Client: The target is a BLUF domain-containing protein from Hyphomicrobiales: MAVRLVYASKLASGVKSSDIDAIAATSADRNARRGITGILALDGDHVCQILEGPDADVSSLFDTIIKDRRHEGVVELHRTPIDRPRFAGWGMARRPMIDVVMMAYAD

The starting nanobody, numbered sequentially along its chain, is: QVQLQESGGGLVQAGGSLRLSCAASGSISSNSLMTWYRQAPGKQREWVATMNSNDAAVYASSVEGRFTLSRDNAKNTVYLQMNSLKPEDTAVYYCNLLKGNDMYWGQGTQVTVSS

Backbone model:
Amino acid sequence: MAVRLVYASKLASGVKSSDIDAIAATSADRNARRGITGILALDGDHVCQILEGPDADVSSLFDTIIKDRRHEGVVELHRTPIDRPRFAGWGMARRPMIDVVMMAYAD
Amino acid sequence: QVQLQESGGGLVQAGGSLRLSCAASGSISSNSLMTWYRQAPGKQREWVATMNSNDAAVYASSVEGRFTLSRDNAKNTVYLQMNSLKPEDTAVYYCNLLKGNDMYWGQGTQVTVSS
Repeated sequence: MAVRLVYASKLASGVKSSDIDAIAATSADRNARRGITGILALDGDHVCQILEGPDADVSSLFDTIIKDRRHEGVVELHRTPIDRPRFAGWGMARRPMIDVVMMAYAD
Repeated sequence: QVQLQESGGGLVQAGGSLRLSCAASGSISSNSLMTWYRQAPGKQREWVATMNSNDAAVYASSVEGRFTLSRDNAKNTVYLQMNSLKPEDTAVYYCNLLKGNDMYWGQGTQVTVSS
């Protein structure tokens, strides 16, 4: 039922990390209503994001993310069933890349 | 369950190359992420590179273009080819395996790059 999806991508030319913070703020409410939680990491122009929630809703969001012109080269790294999401109160919490990977795998 | 063993570290001059190996005691051919991290003295551990079981690989900006991941599923081993090494690459390198929801760590291998 619920899944964890990890993907990586690269910011498009001219997109800055501050632009990502603004996008996260405007989309957070819609994702919370869909039961989607997650975190995002940036390393230079490299993006890695964890999305957790109902499979259908995470998949629908990921389809939208793939089409977003503010990044490119989207690659799904990992998808696994989970019993419940770990990142309560969805927001685009910006974390160092190691925190994202370690938090997703910690248990 | 799964045990990881890193090897291939050592001392090398700047500009040189090393290949690290991370050998797993179980299959890495499906639903797995293999990640390299490193930690230099006095610094926080940092992510280096990640490869999934479908050969998709991503690299930290500090190593992109110089480091390359590859895998040999028959040997359950992932390799980190490190070229054009810099003194800043000096660290203990750790491998990590995520298989499904189960996570495993190796014990680390030292890489020292002299100027």

Consultant: Every structure and binding outcome here is computed rather than measured.

Client: Does changing the binder's Asn31 to Thr and Leu98 to Ile give better affinity than the starting template?

Consultant: No, far poorer predicted affinity. In CDR1, Asn31 grazes the target's His78, Arg79 and Thr80, while Leu98 in CDR3 rests against its His78 and Tyr105. The mutant has no reliable pose, and neither mutation can be singled out.

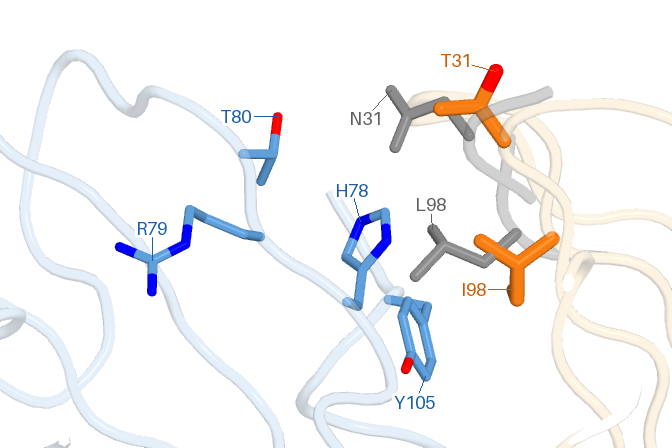
Leu98 to Ile and Asn31 to Thr near the target's His78 and Tyr105, with old side chains gray, new ones orange and target residues blue. Dashes in these pictures mark polar contacts in a single prediction; the text follows the consensus of the predictions, so the two can differ.

Client: Do Asn52 to Asp and Leu98 to Glu improve, impair or maintain binding?

Consultant: They likely impair it severely. Asn52 in CDR2 hydrogen-bonds to the target's backbone at Glu76 and Leu77. Asp lacks its side-chain hydrogen donor, and Glu puts charge where leucine meets aromatic rings. Either might explain why no convincing complex forms.

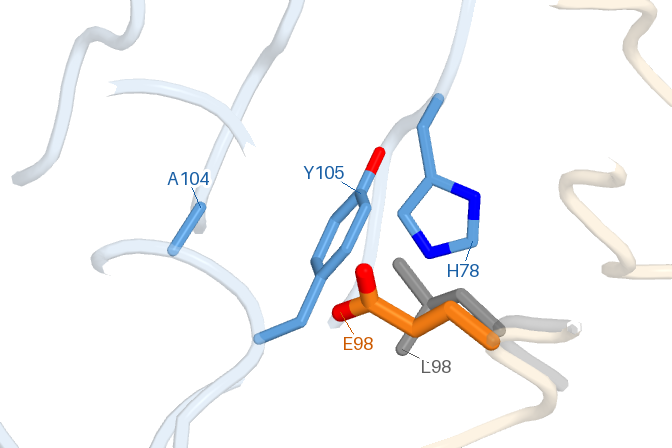
Leu98 to Glu, laid onto the earlier pose, near the target's His78, Ala104 and Tyr105.

Client: True or false: Asn31 to Gly with Gly100 to Leu makes a weaker binder.

Consultant: True, it is predicted to be much weaker. The backbone of Gly100 in CDR3 hydrogen-bonds to the target's His78, and the mutant finds no dependable placement. Leucine may restrict the loop, though losing Asn31 could also be responsible.

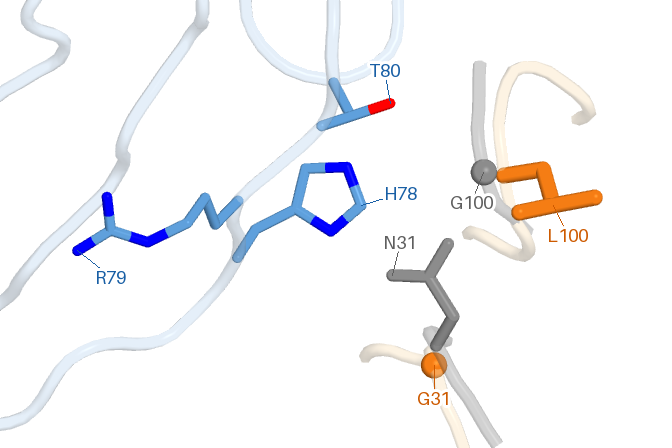
Gly100 to Leu and Asn31 to Gly near the target's His78, Arg79 and Thr80.

Client: Do Leu98 to Val and Asn101 to Leu weaken or strengthen binding?

Consultant: They weaken it in the model, leaving the pose uncertain. Asn101 in CDR3 hydrogen-bonds to the target's Arg4 and Pro81 backbone, which a leucine side chain cannot do. Valine also has less reach toward the target's His78 and Tyr105, so both are suspects.

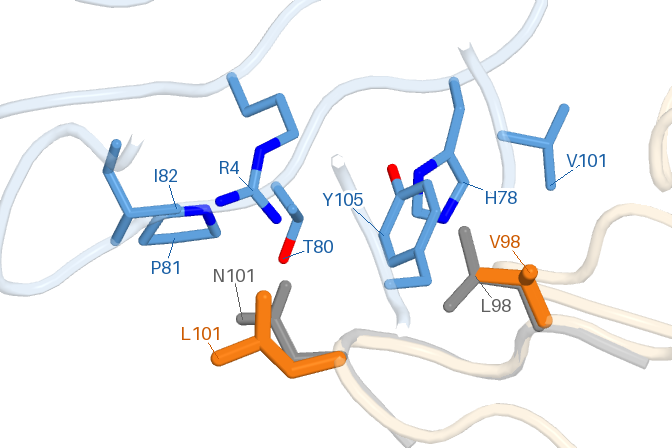
Asn101 to Leu and Leu98 to Val near the target's Arg4, His78, Pro81 and Tyr105.

Client: What's Asn31 to Tyr likely to do to binding?

Consultant: Likely diminish it. Tyrosine makes no lasting contact in place of asparagine's light touch. The binder's Val58 gains packing against the target's Leu77, while Asn52 loses its hydrogen bond to that residue's backbone. Position 31 seems more sensitive than its contacts suggest.

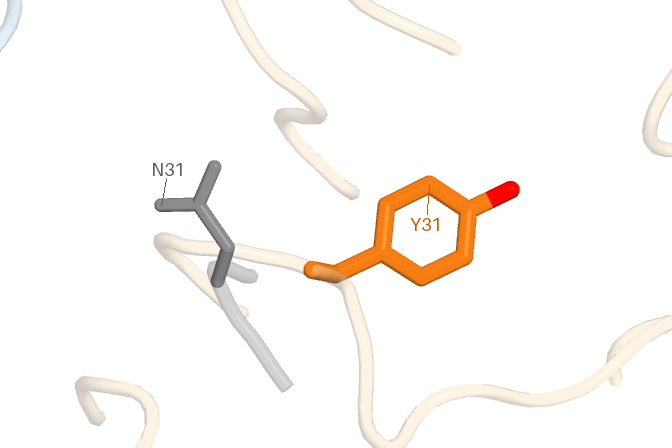
Asn31 to Tyr, with the old binder laid onto the new pose and no target residue close enough to draw.

Client: Leu98 to Tyr with Gly100 to Ile: keep or toss?

Consultant: Toss; predicted binding worsens sharply, with no trustworthy pose. Both mutations add bulk where CDR3 meets the target's His78, through packing at 98 and a backbone hydrogen bond at 100. Crowding is plausible, but their effects can't be separated.

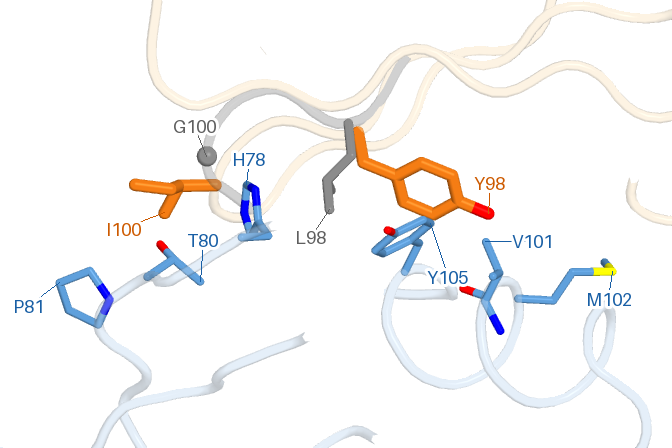
Leu98 to Tyr and Gly100 to Ile, laid onto the earlier pose, near the target's His78, Pro81 and Tyr105.

Client: Does Ala56 to Glu give better affinity than the template?

Consultant: Yes, better predicted affinity, so this mutant becomes the template. Both residues at this CDR2 position lie against the target's Val75, and Asn52 loses its bond to the target's Leu77 backbone. A longer side chain may cover the valine better, but the contacts don't clearly explain the gain.

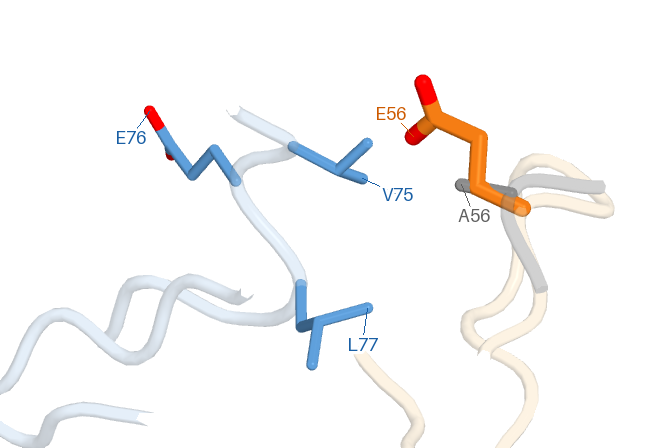
Ala56 to Glu beside the target's Val75, Glu76 and Leu77.

Client: How would you estimate the effect of Asn31 to Met?

Consultant: It likely impairs binding badly. The light contact with the target's His78 through Thr80 gives way to an unresolved pose. Methionine is longer and nonpolar, so asparagine's size or its amide may matter.

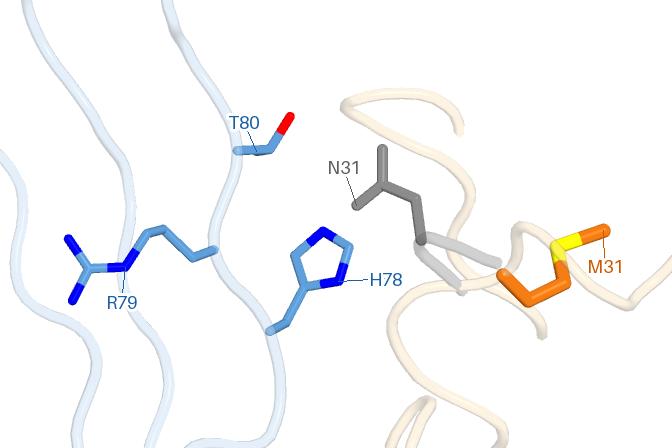
Asn31 to Met, laid onto the earlier pose, beside the target's His78, Arg79 and Thr80.

Client: True or false: Ser32 to Gln with Asn52 to His weakens binding.

Consultant: True, and the predicted drop is large. Ser32 in CDR1 skims the target's His78, while Asn52 bonds to its Glu76 backbone and leans on Leu77. The mutant can't be placed reliably, perhaps because one or both larger side chains fit poorly along that strand.

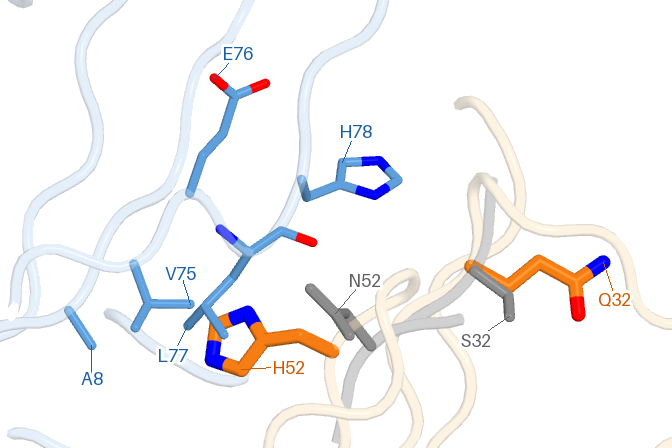
Asn52 to His and Ser32 to Gln, laid onto the earlier pose, near the target's Glu76, Leu77 and His78.

Client: Does Asn31 to Ala weaken or strengthen binding?

Consultant: It greatly weakens predicted binding, again without a credible pose. Since small alanine also fares badly, bulk alone can't be the problem. I infer that the amide helps, perhaps by shaping CDR1 or engaging the target's His78.

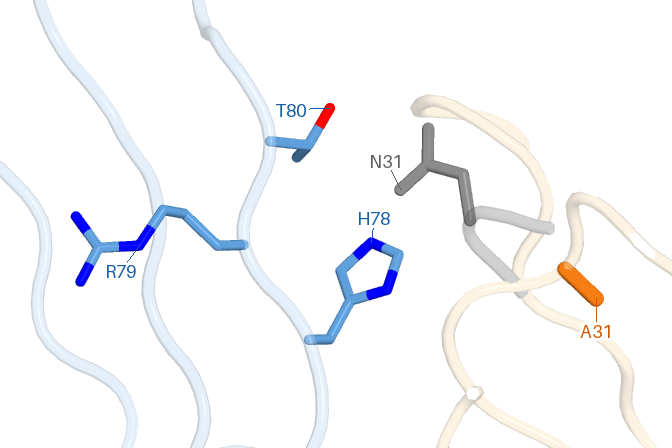
Asn31 to Ala, laid onto the earlier pose, beside the target's His78, Arg79 and Thr80.

Client: What are Asn96 to Ile and Leu98 to Ile likely to do?

Consultant: Likely enhance binding, and both enter the template. In CDR3, position 96 keeps contact with the target's Met102 and adds the target's Ile98, nonpolar helix residues that suit isoleucine. The binder's Ile98 meets the target's His78 and Tyr105, where this template's leucine met only His78. The binder's Asn31 gains a hydrogen bond to that histidine, Leu33 packs against it, and Val58 reaches the target's Val75.

Neither mutation gets sole credit, but isoleucine at 98 is tolerated here, which casts suspicion on Thr31 in the first mutant.

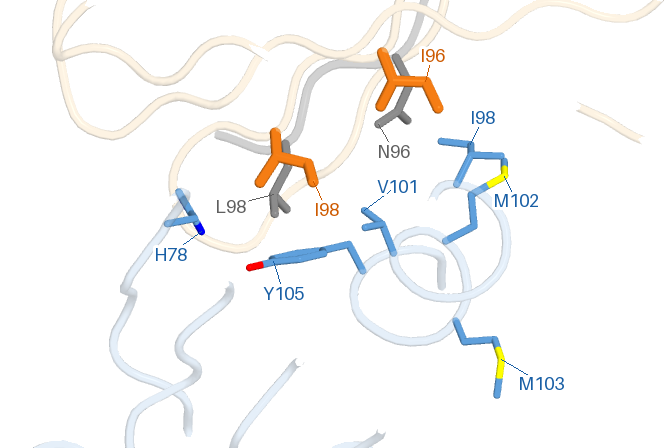
Leu98 to Ile and Asn96 to Ile near the target's His78, Ile98, Met102 and Tyr105.

Client: Asn101 to Arg: keep or toss?

Consultant: Toss; modelled binding worsens. Arginine bonds to the target's Pro81 backbone and forms a salt bridge with its Asp83, but gives up the hydrogen bond to its Arg4. The binder's Glu64 also loses a salt bridge to the target's Lys10. A neutral amide may suit Arg4 better than another positive charge.

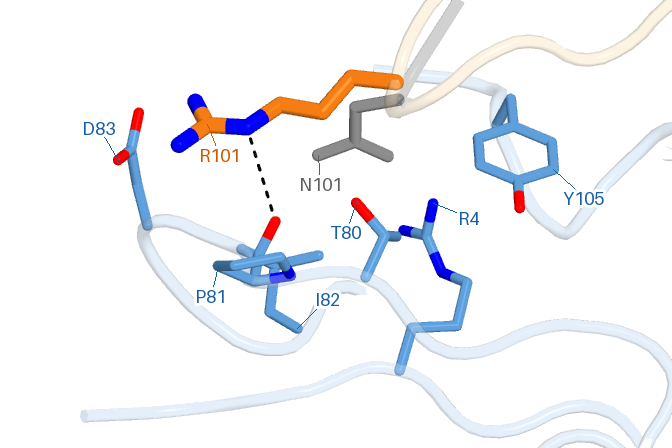
Asn101 to Arg near the target's Arg4, Pro81 and Asp83.

Client: Does Ser32 to Asp give better affinity than the template?

Consultant: No, poorer predicted affinity. Serine brushes the target's His78, whereas aspartate holds no steady contact. That histidine also loses hydrogen bonds from the binder's Asn31 and Gly100 and packing from the binder's Ile98. A side chain larger than serine may unsettle the whole cluster.

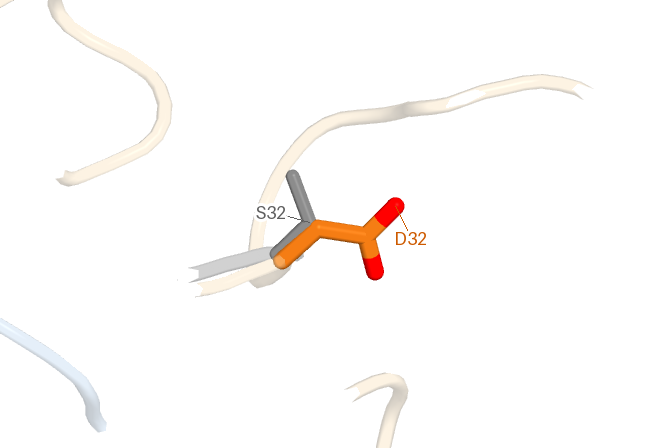
Ser32 to Asp, with no target residue close enough to draw.

Client: Do Asn31 to Lys and Ile98 to Pro improve, impair or maintain binding?

Consultant: They likely impair it heavily. Lysine drops the hydrogen bond to the target's His78, and proline keeps contact with its Tyr105 but not His78. The binder's Leu33 leaves that histidine too, while Arg45 and Glu56 lose packing. New contacts with the target's Tyr105 and Asp107 apparently don't compensate, though blame can't be divided between the mutations.

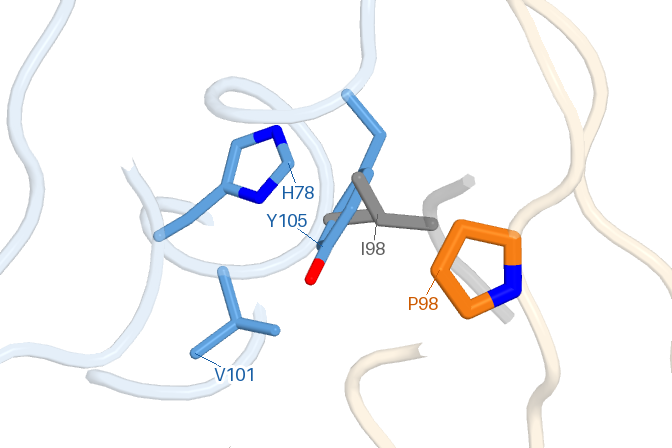
Ile98 to Pro near the target's His78, Val101 and Tyr105.

Client: True or false: Thr50 to Phe makes a weaker binder.

Consultant: False, it is predicted to be stronger and becomes the template. Threonine in CDR2 touches the target's Leu77 and Met97. Phenylalanine keeps both and adds its Ala8, Cys48 and Val101, apparently filling a hydrophobic hollow between strands and helix. The binder's Asn31 gains a backbone bond to the target's His78, although Ser61 and Gly100 each lose a hydrogen bond.

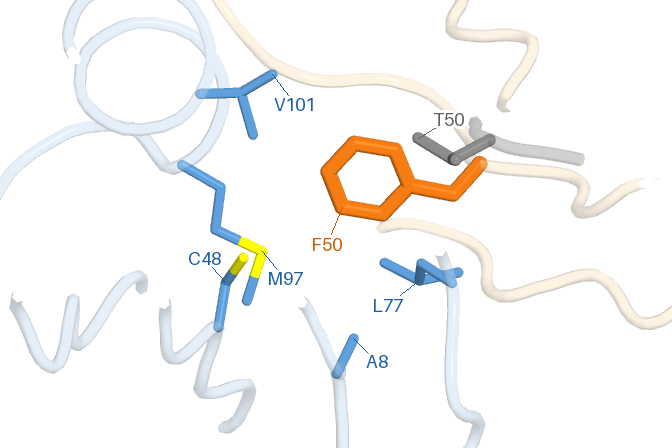
Thr50 to Phe among the target's Ala8, Cys48, Leu77, Met97 and Val101.

Client: Do Thr35 to Ile and Glu56 to Arg weaken or strengthen binding?

Consultant: They strengthen it in the prediction, and both are carried forward. Ile35 in CDR1 packs against the target's Ile98, which threonine only grazed, though the binder's Ile96 loses that contact. Arg56 stays on the target's Val75 and adds a hydrogen bond to its Val74 backbone. Either could drive the gain. With both charges accepted at 56, length may matter more than charge.

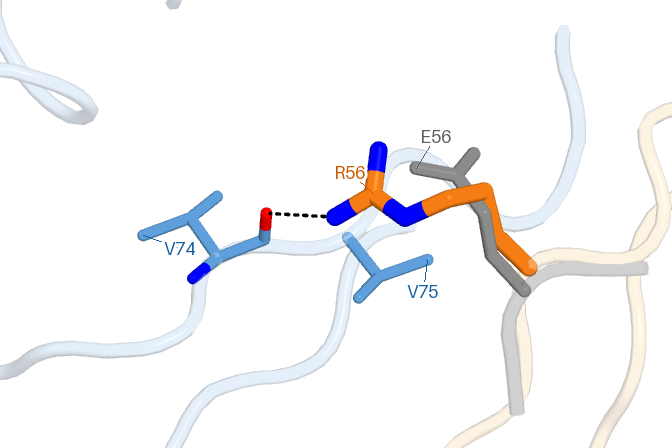
Glu56 to Arg beside the target's Val74 and Val75.

Client: What are Tyr59 to His and Ile96 to Met likely to do?

Consultant: Likely nothing, so the template stays. Either residue at 59 in CDR2 only skims the target's His46. Met96 keeps contact with the target's Met102 and adds its Ile98, with no evident net benefit.

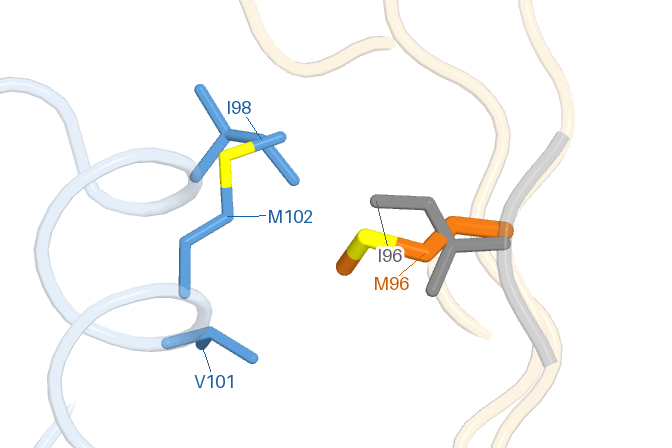
Ile96 to Met near the target's Ile98, Val101 and Met102.

Client: Which design comes out best overall?

Consultant: The one carrying Thr35 to Ile, Thr50 to Phe, Ala56 to Arg, Asn96 to Ile and Leu98 to Ile. It is predicted to bind far better than the start, with a confidently modelled interface: QVQLQESGGGLVQAGGSLRLSCAASGSISSNSLMIWYRQAPGKQREWVAFMNSNDRAVYASSVEGRFTLSRDNAKNTVYLQMNSLKPEDTAVYYCILIKGNDMYWGQGTQVTVSS

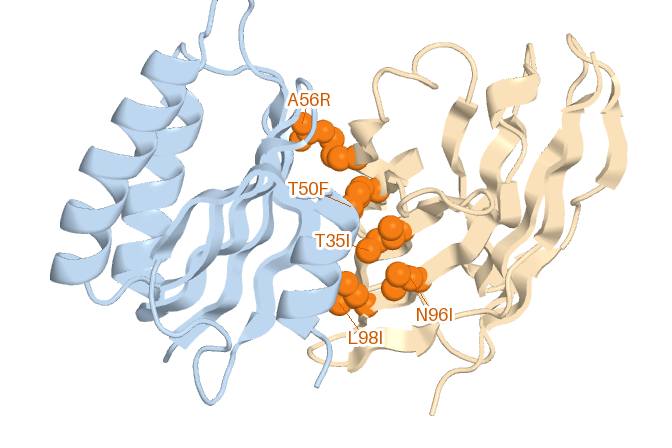
The final complex, with the target pale blue, the binder pale orange and side chains that differ from the start as orange spheres.

Client: So what does this target want from a binder?

Consultant: The predictions favor nonpolar coverage of its helix and the adjoining strands. That means an aromatic ring at binder position 50 against the target's Leu77, Met97 and Val101, and hydrophobic side chains at 35 and 96 against its Ile98 and Met102. The binder's Leu33 and Ile98 pack around the target's His78, while framework residues Tyr37, Arg45, Trp47 and Trp105 also meet the helix.

Along the target's strand edge, they favor hydrogen bonding: Asn31 to His78, Asn52 to the Glu76 backbone, and a long Arg56 that lies over Val75 and reaches the Val74 backbone. Asn101 suits the target's Arg4 and Pro81 backbone.

They argue against replacing the binder's Asn31, or placing Asp at 32 or Arg at 101. Replacing Asn52, enlarging Gly100, and putting Glu, Val, Tyr or Pro at 98 also look unfavorable, though that evidence comes only from paired mutations.